# Designing a minibinder for Chenopodium quinoa glutathione transferase

Target sequence: MANIAVWLEVEAHRFDPIATKLIHELLFTSYFDKETDNAIVEENEAKLAKVLDVYEAWLAMSKYLAGECFTLADLDHMPALQYIMRIKVKQLIDERPHVSAWCKDILARPAWEKVWALQEKRLN

Starting binder sequence: MFDFKEAAKLFAELIKEAKKKGNGDYYKVLERVIAKFEYYSPDAPEYINKEKVKKLIEIVLKELQ

Folding the sequences together gives this model.
């Protein structure tokens, strides 16, 4: 049985800190007319690629992070993943087929699409 | 104008879709998801809007029970 708690810890300690820095530098600086720190971007792109390689290997053997069903482990990633799809860093997801398929699957959930549509009105 | 009630219904739906173990273990995930959802909002560029996050969580909890 897959361990939801393990993947929640991986998100908190491995995925989220890296994703947050990239979203901040590549999306929010643009919103507020600030300069991107390219050194932070380059460093965290390299870190994210390594994290996604681990996810890619796992998702080749598991449909979702914690097994064959959508769980809190997948949901925990969805806000950051949705923001990543708005910046060039999405390329790191697109080039990893199992990560890409997983990302598209979880972000396509009707409830998520609807709540994201509410947020997208605020972003535009 | 952001529809907090509609957003809360949708977050409640997502929590219900997510397979989970035991009662109440979703609260930490809900808090993190909503905080990240609101943190990246252009409406609050300098600070996490803690009051909006708290309000949304409270409404979601009501929708779940």
């Amino acid at each position: 049985m897959a361990n939801i708690a393990v993947w929640l810890e991986v998100e908190a300690h491995r995925f989220d800190p890296i994703a947050t820095k990239l979203i901040h530098e590549l999306l929010f600086t643009s919103y507020f007319d600030k300069e991107t720190d390219n050194a932070i971007v380059e460093e965290n792109e390299a870190k994210l690629a390594k994290v996604l390689d681990v996810y890619e290997a796992w998702l080749a053997m598991s449909k979702y992070l914690a097994g064959e069903c959508f769980t809190l482990a997948d949901l925990d990633h969805m806000p950051a993943l949705q923001y990543i799809m708005r910046i060039k860093v999405k390329q790191l997801i697109d080039e990893r087929p199992h990560v890409s398929a997983w990302c598209k699957d979880i972000l396509a959930r009707p409830a998520w699409e609807k709540v994201w549509a509410l947020q997208e009105k605020r972003l535009n | 104008m952001f529809d907090f009630k509609e957003a809360a219904k949708l977050f409640a739906e997502l929590i219900k879709e997510a397979k989970k173990k035991g009662n109440g273990d979703y609260y930490k995930v809900l808090e993190r998801v909503i905080a990240k959802f609101e943190y990246y909002s252009p409406d609050a560029p300098e600070y996490i809007n803690k009051e909006k996050v708290k309000k949304l969580i409270e409404i979601v909890l009501k929708e779940l029970q």

Every structure and effect here comes from a computed model of the interface, not from measurement.

## Variant 1

Is p.Leu14Pro/p.Asp25Gly predicted to be beneficial, detrimental or neutral?

Result: Strongly detrimental, so the starting binder remains the parent sequence, the best so far. Binder Leu14 normally rests against target Leu75, Ala111 and Trp112, whereas Asp25 only grazes the target. The variant has no reliable placement, plausibly because proline disrupts the first helix.

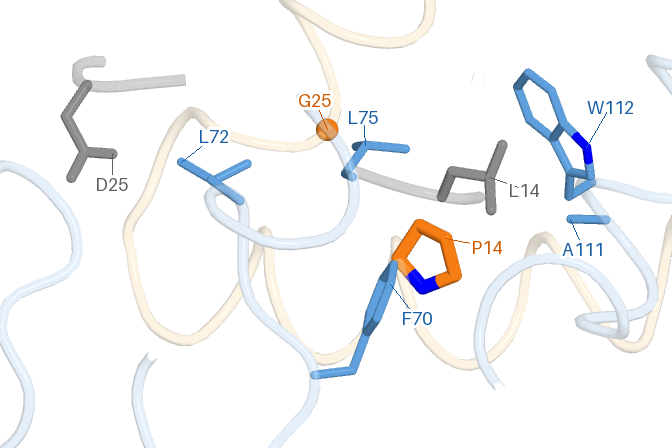
The p.Leu14Pro/p.Asp25Gly swaps (old side chains gray, new orange) are overlaid on the parent pose near target Leu72, Leu75 and Trp112 (blue). The close-ups each come from a single predicted structure, whose polar contacts are dashed; a bond that most other predictions lack is treated as absent in the text.

## Variant 2

What is the predicted binding consequence of p.Leu10Gln/p.Lys19Met/p.Tyr40Phe?

Result: Enhanced binding; this becomes the parent sequence. Binder Phe40 gives up tyrosine's hydrogen bond to target Thr20 but packs against it, adding target Ala80 while keeping Ile23, Phe28 and Tyr83. Binder Met19 moves from target Cys69 and Phe70 to Leu72, and Gln10 keeps leucine's contacts. Extra nonpolar packing may explain the gain, though no swap is isolated.

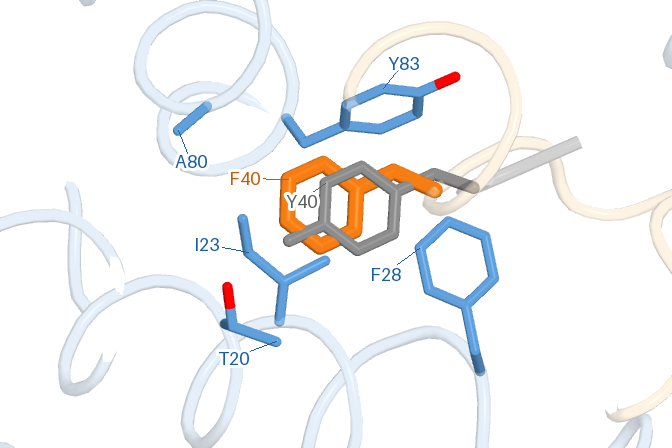
The p.Tyr40Phe swap appears among target Thr20, Ile23, Phe28, Ala80 and Tyr83.

## Variant 3

If p.Asp25Gln/p.Tyr39Glu/p.Asp43Gly/p.Lys55Arg is introduced, what happens to predicted binding?

Result: It increases, and all four swaps join the parent sequence. The new residues make little or no target contact, and Gly43 forfeits a salt bridge to target Arg122. The benefit may be indirect: binder Lys36 leaves target Glu11 for Thr20 and Ala80, while binder Phe37 reaches target Trp116.

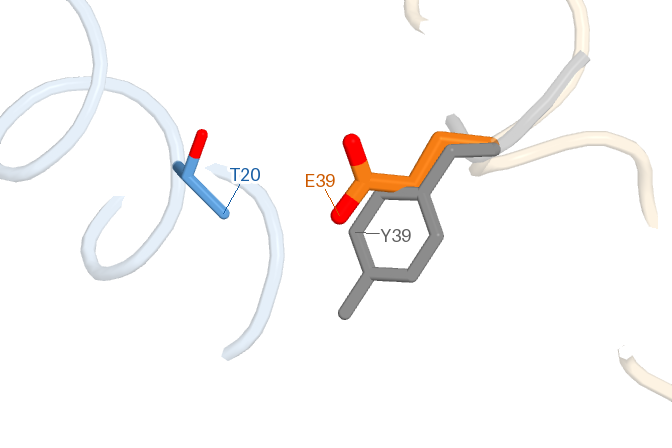
The p.Tyr39Glu swap is shown beside target Thr20.

## Variant 4

Does p.Ala18Gly/p.Lys20Arg/p.Asn23Asp leave predicted binding unchanged?

Result: Yes, essentially, and the parent sequence stays. Binder Gly18 trades alanine's packing on target Phe70, Thr71, Leu72 and Leu75 for a backbone hydrogen bond to Leu72. Binder Arg20 bonds to the backbone of target Phe70, while Asp23 remains peripheral. The new bonds may offset the lost packing.

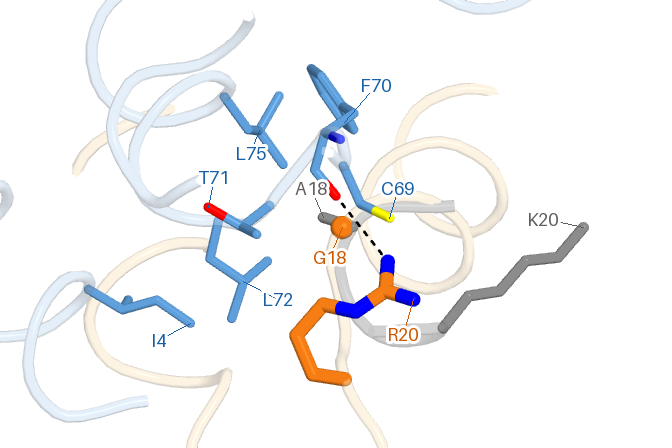
The p.Ala18Gly/p.Lys20Arg swaps are shown with target Phe70, Thr71, Leu72 and Leu75.

## Variant 5

Does p.Leu14Pro/p.Gln25His/p.Val29Lys help or hurt predicted binding?

Result: It hurts badly, leaving no dependable pose. Besides putting proline in the first helix again, it places a charge where binder Val29 meets target Leu8, Leu72 and Asp76, a largely nonpolar patch. Either could be responsible.

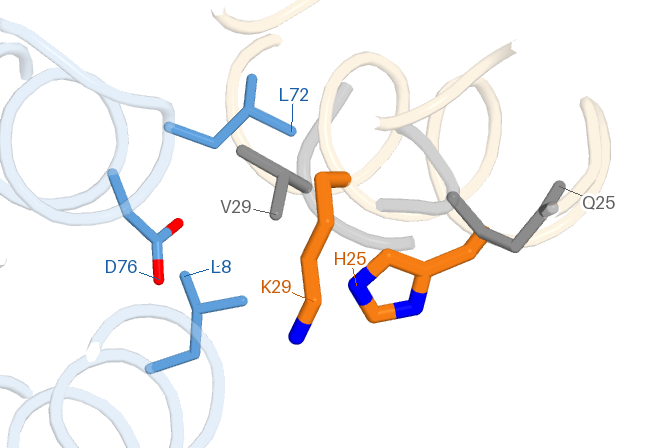
The p.Val29Lys/p.Gln25His swaps are shown with target Leu8, Leu72 and Asp76.

## Variant 6

Does p.Glu13Gln/p.Ala18Gly/p.Lys20Arg strengthen the binder's predicted hold?

Result: No, it stays roughly where it was, as does the parent sequence. Binder Gln13 touches target Ala111 as glutamate does, and Gly18 and Arg20 again bond to the target backbone. This exchange of packing for hydrogen bonds again looks about even.

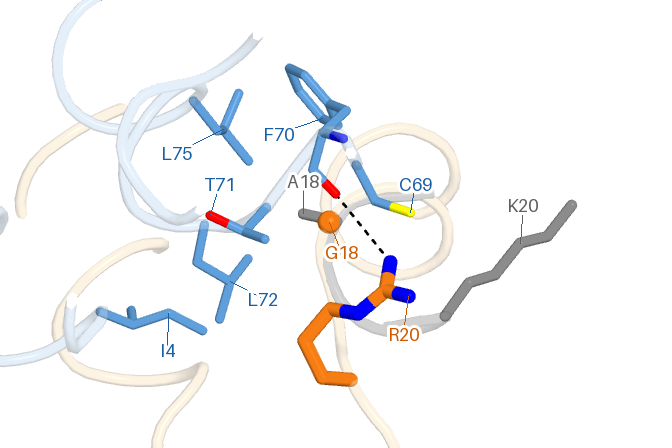
The p.Ala18Gly/p.Lys20Arg swaps appear near target Phe70, Thr71 and Leu72.

## Variant 7

Which label fits the prediction for p.Phe2Met/p.Leu14Asn/p.Val33Pro/p.Glu39Met: beneficial, detrimental or neutral?

Result: Severely detrimental, with the binder's position uncertain. Asn14 makes a hydrophobic contact polar, and Pro33 may distort the second helix where valine lies against target Leu75, Asp76 and Pro79. Binder Phe2 also loses its ring, so blame cannot be assigned.

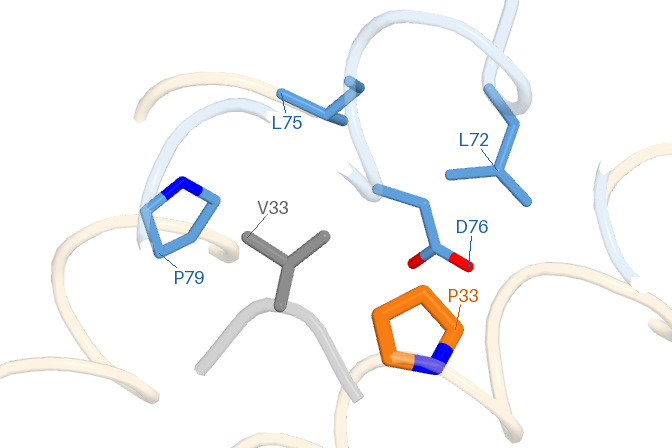
The p.Val33Pro swap is shown with target Leu75, Asp76 and Pro79.

## Variant 8

How would you summarise the predicted effect of p.Phe2Tyr/p.Gln10Glu/p.Glu17Asn?

Result: Greatly reduced binding, and no credible complex. Asn17 lacks the charge behind binder Glu17's salt bridge to target Arg109, a possible cause. However, Tyr2 also adds a hydroxyl near target Leu118 and Arg122, and Glu10 a charge beside target Ala111 and Lys114.

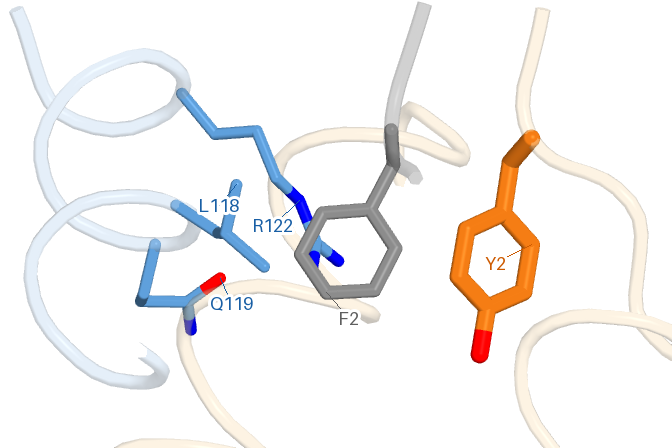
The p.Phe2Tyr swap is overlaid on the parent pose beside target Leu118, Gln119 and Arg122.

## Variant 9

Suppose p.Leu14Asn/p.Arg32Met/p.Glu39Asp is introduced. What happens to predicted binding?

Result: It decreases sharply, and the model finds no convincing pose. Binder Arg32 normally forms salt bridges with target Glu11 and Asp76 and bonds to the backbone of Leu8. Methionine can do neither, which may compound the loss of binder Leu14.

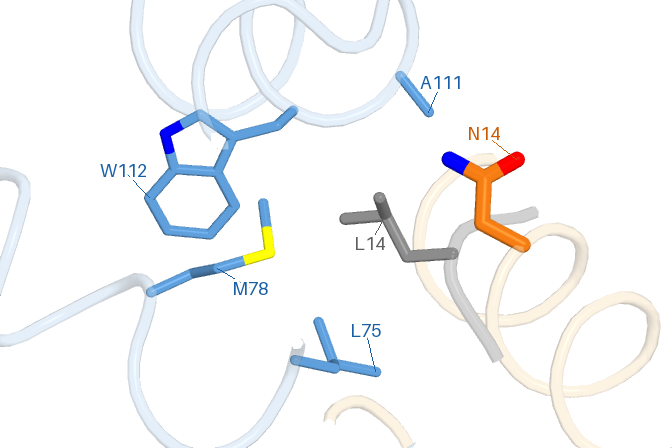
The p.Leu14Asn swap is superimposed on the parent pose near target Leu75, Ala111 and Trp112.

## Variant 10

Is predicted binding unchanged by p.Ala7Glu/p.Phe11Leu/p.Glu13Gln/p.Glu39Lys?

Result: No, it goes far down. Binder Lys39 gains a salt bridge to target Asp16 and a hydrogen bond to Thr20, but the pose shifts. Binder positions 7, 11 and 13 lose steady contact, and Phe2 and Glu6 leave target Leu118. A smaller residue 11, or a charged residue 7, may unseat the first helix from target Val115.

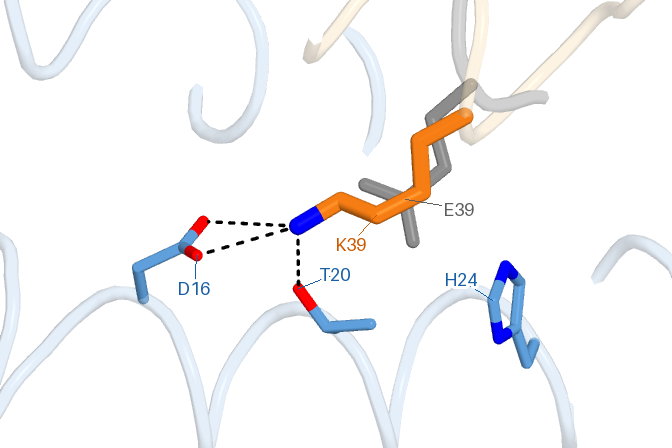
The p.Glu39Lys swap is shown with target Asp16, Thr20 and His24.

## Variant 11

Is p.Gln10Leu/p.Gln25Asp/p.Glu38Met/p.Pro42Ala expected to help or hurt?

Result: Neither, so the parent sequence stands. Binder Leu10 adds packing on target Val115, Met38 drops the salt bridge to target Arg122, and Ala42 loses proline's contacts with target Tyr31, Arg122 and Leu123. Those lost contacts appear dispensable, unless leucine compensates.

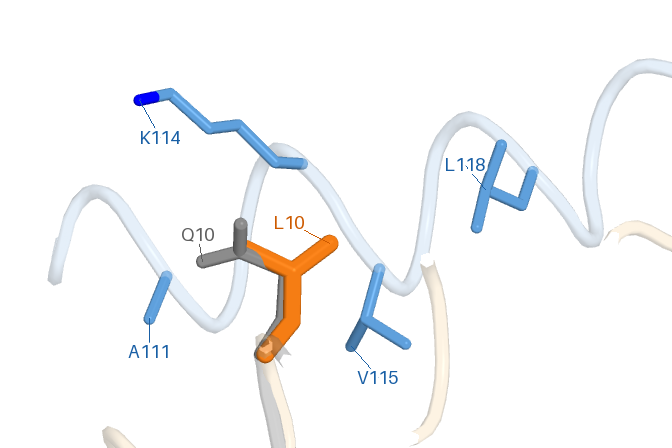
The p.Gln10Leu swap is shown with target Ala111, Lys114 and Val115.

## Variant 12

Does p.Leu14Ile/p.Phe37Tyr/p.Glu38Phe/p.Phe40Leu strengthen predicted binding?

Result: No, it stays about level and is not carried forward. Binder Ile14 still covers target Leu75 and Ala111, exchanging Trp112 for Phe70 and Arg109. Binder Tyr37 keeps phenylalanine's contacts and adds hydrogen bonds to the target backbone at Val115 and Gln119. Binder Phe38 loses its salt bridge, and Leu40 retains only target Phe28 and Tyr83. Similar shape and hydrophobicity probably explain the tolerance at 14 and 37.

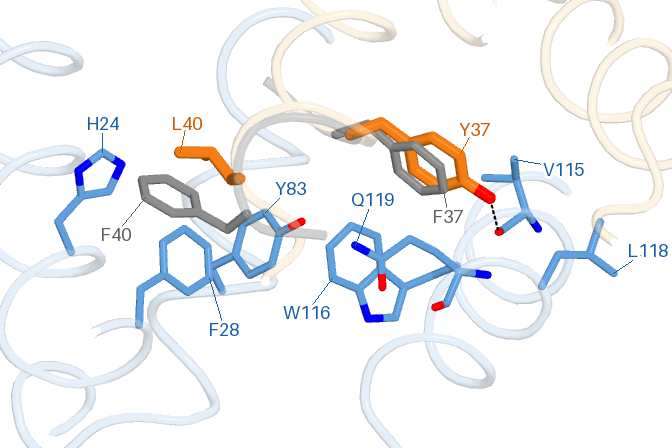
The p.Phe37Tyr/p.Phe40Leu swaps appear among target Phe28, Tyr83, Val115, Trp116 and Gln119.

## Variant 13

Is the prediction for p.Ile15Leu/p.Phe37Lys/p.Glu39Met beneficial, detrimental or neutral?

Result: Detrimental. Binder Lys37 still reaches target Val115, Trp116 and Gln119, but the backbone hydrogen bond to target Tyr83 disappears. Binder Leu15 and Met39 keep their predecessors' contacts, suggesting that a flexible, charged chain substitutes poorly for the ring at 37.

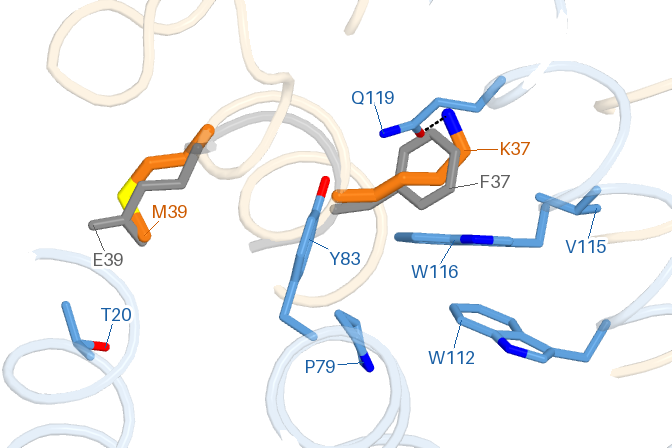
The p.Phe37Lys/p.Glu39Met swaps are shown with target Thr20, Tyr83, Val115, Trp116 and Gln119.

## Variant 14

What does the model predict for binding with p.Asp3Ala/p.Glu6Gln/p.Met19Glu/p.Lys36Arg?

Result: Much reduced binding. Binder Arg36 keeps its bonds to target Asp16 and Thr20 but loses Ala80. Binder Gln6 and Phe2 withdraw from target Leu118, and Glu19 sets a charge against target Leu72. These modest changes do not fully explain so large a drop.

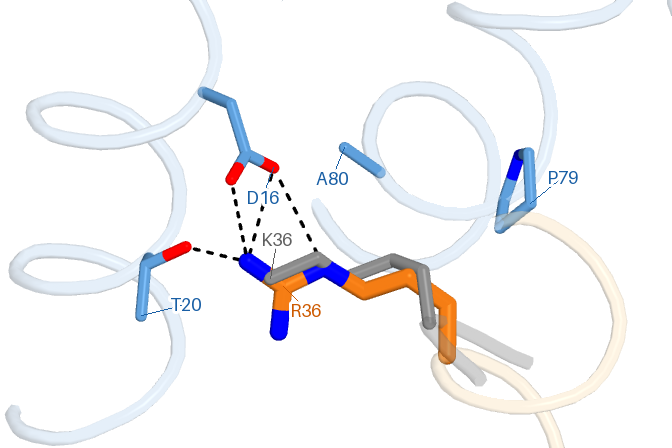
The p.Lys36Arg swap is shown with target Asp16, Thr20, Pro79 and Ala80.

## Variant 15

With p.Leu14Phe/p.Glu39Tyr/p.Phe40Leu/p.Pro42Glu introduced, what happens to predicted binding?

Result: It falls steeply, without a trustworthy pose. Binder Tyr39 and Leu40 both occur in earlier designs that dock. Suspicion therefore falls on Phe14, perhaps too bulky beside target Leu75 and Trp112, or Glu42, which brings charge toward target Tyr31 and Leu123.

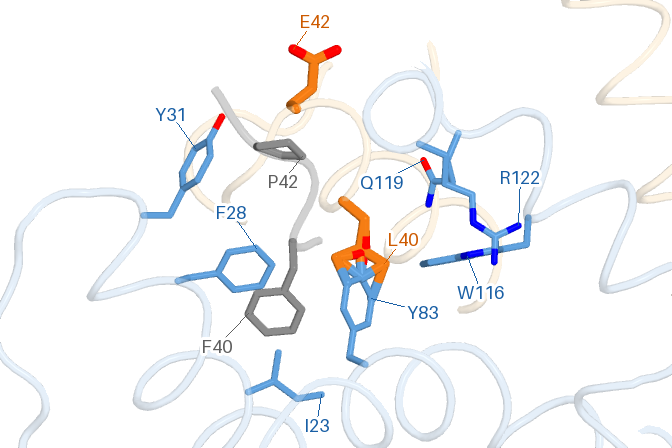
The p.Phe40Leu/p.Pro42Glu swaps are shown with target Phe28, Tyr31, Tyr83 and Arg122.

## Variant 16

Does p.Gln25Asp/p.Arg32Lys/p.Ser41Gly leave predicted binding as it is?

Result: No, it goes down. Binder Lys32 preserves both salt bridges but loses arginine's hydrogen bond to the backbone of target Leu8. Binder Gly41 loses serine's bonds to target Gln119 and Arg122. With Asp25 tolerated earlier, these missing bonds are the likelier cause.

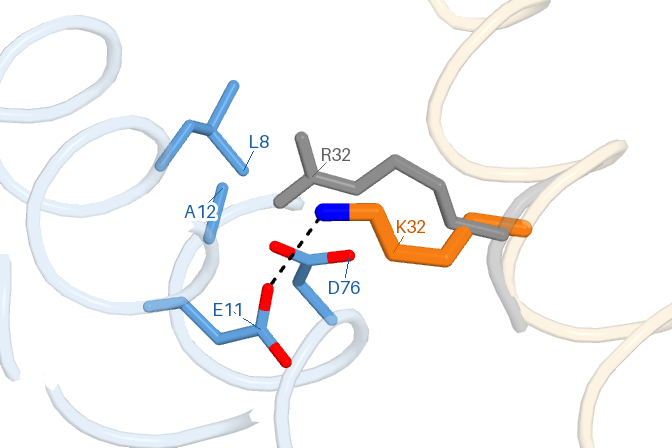
The p.Arg32Lys swap is shown with target Leu8, Glu11 and Asp76.

## Variant 17

Does p.Lys5Glu/p.Gln10Ala/p.Phe37Trp help or hurt in the model?

Result: It hurts predicted binding greatly. Binder Trp37 keeps target Val115 and Gln119 but loses Trp116 and the backbone bond to Tyr83, so its double ring may be too large. Binder Ala10 also abandons target Ala111 and Lys114 for Val115, while position 5 stays off the interface.

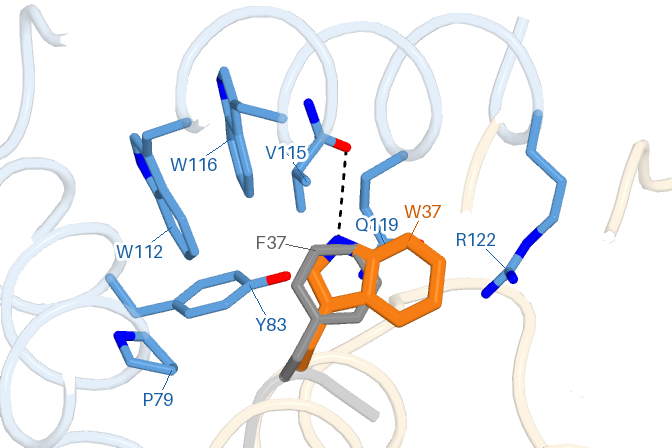
The p.Phe37Trp swap appears among target Tyr83, Val115, Trp116 and Gln119.

## Variant 18

Does p.Phe11Tyr/p.Leu14Ala/p.Glu17Lys/p.Asn23Arg strengthen the predicted hold?

Result: No, it gets far weaker, and the binder cannot be placed reliably. Ala14 probably underfills leucine's site, Lys17 could repel target Arg109, and Tyr11 adds polarity near target Val115. Their effects cannot be separated.

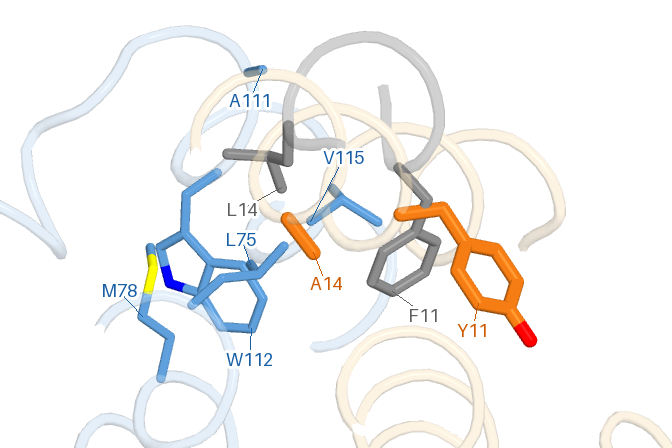
The p.Leu14Ala/p.Phe11Tyr swaps are overlaid on the parent pose near target Leu75, Trp112 and Val115.

## What this target wants

The best design is variant 3, which includes variant 2's swaps. It has a confidently modelled interface and is predicted to bind far better than the start.

Final binder sequence: MFDFKEAAKQFAELIKEAMKKGNGQYYKVLERVIAKFEEFSPGAPEYINKEKVKRLIEIVLKELQ

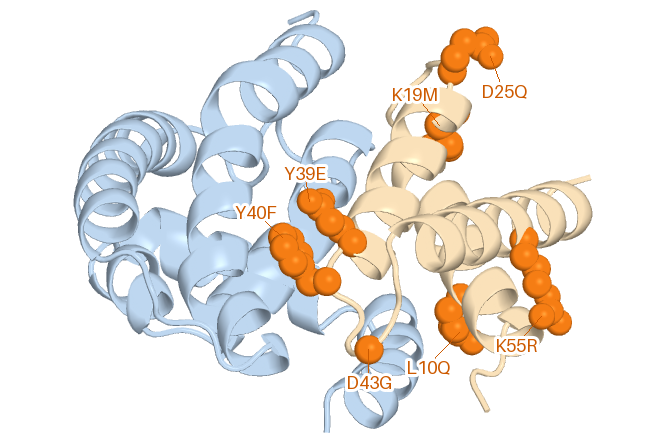
The final complex shows the target in pale blue, the binder in pale orange and side chains changed from the start as orange spheres.

All swaps come in groups, so individual preferences are inferred. The predictions favor leucine or isoleucine at binder position 14, against target Leu75 and Ala111, and phenylalanine or tyrosine at 37, against target Val115 and Trp116. Binder Phe11, Val29, Val33 and Phe40 extend this nonpolar surface, with leucine tolerated at 40.

Around it, they favor binder Glu17 opposite target Arg109, Arg32 opposite target Glu11 and Asp76, and Lys36 opposite target Asp16. The binder's salt bridges from 38 and 43 appear optional.

The predictions argue against proline within the contacting helices, small, polar or aromatic residues at binder position 14, lysine or tryptophan at 37, and removing the charge at 17 or 32.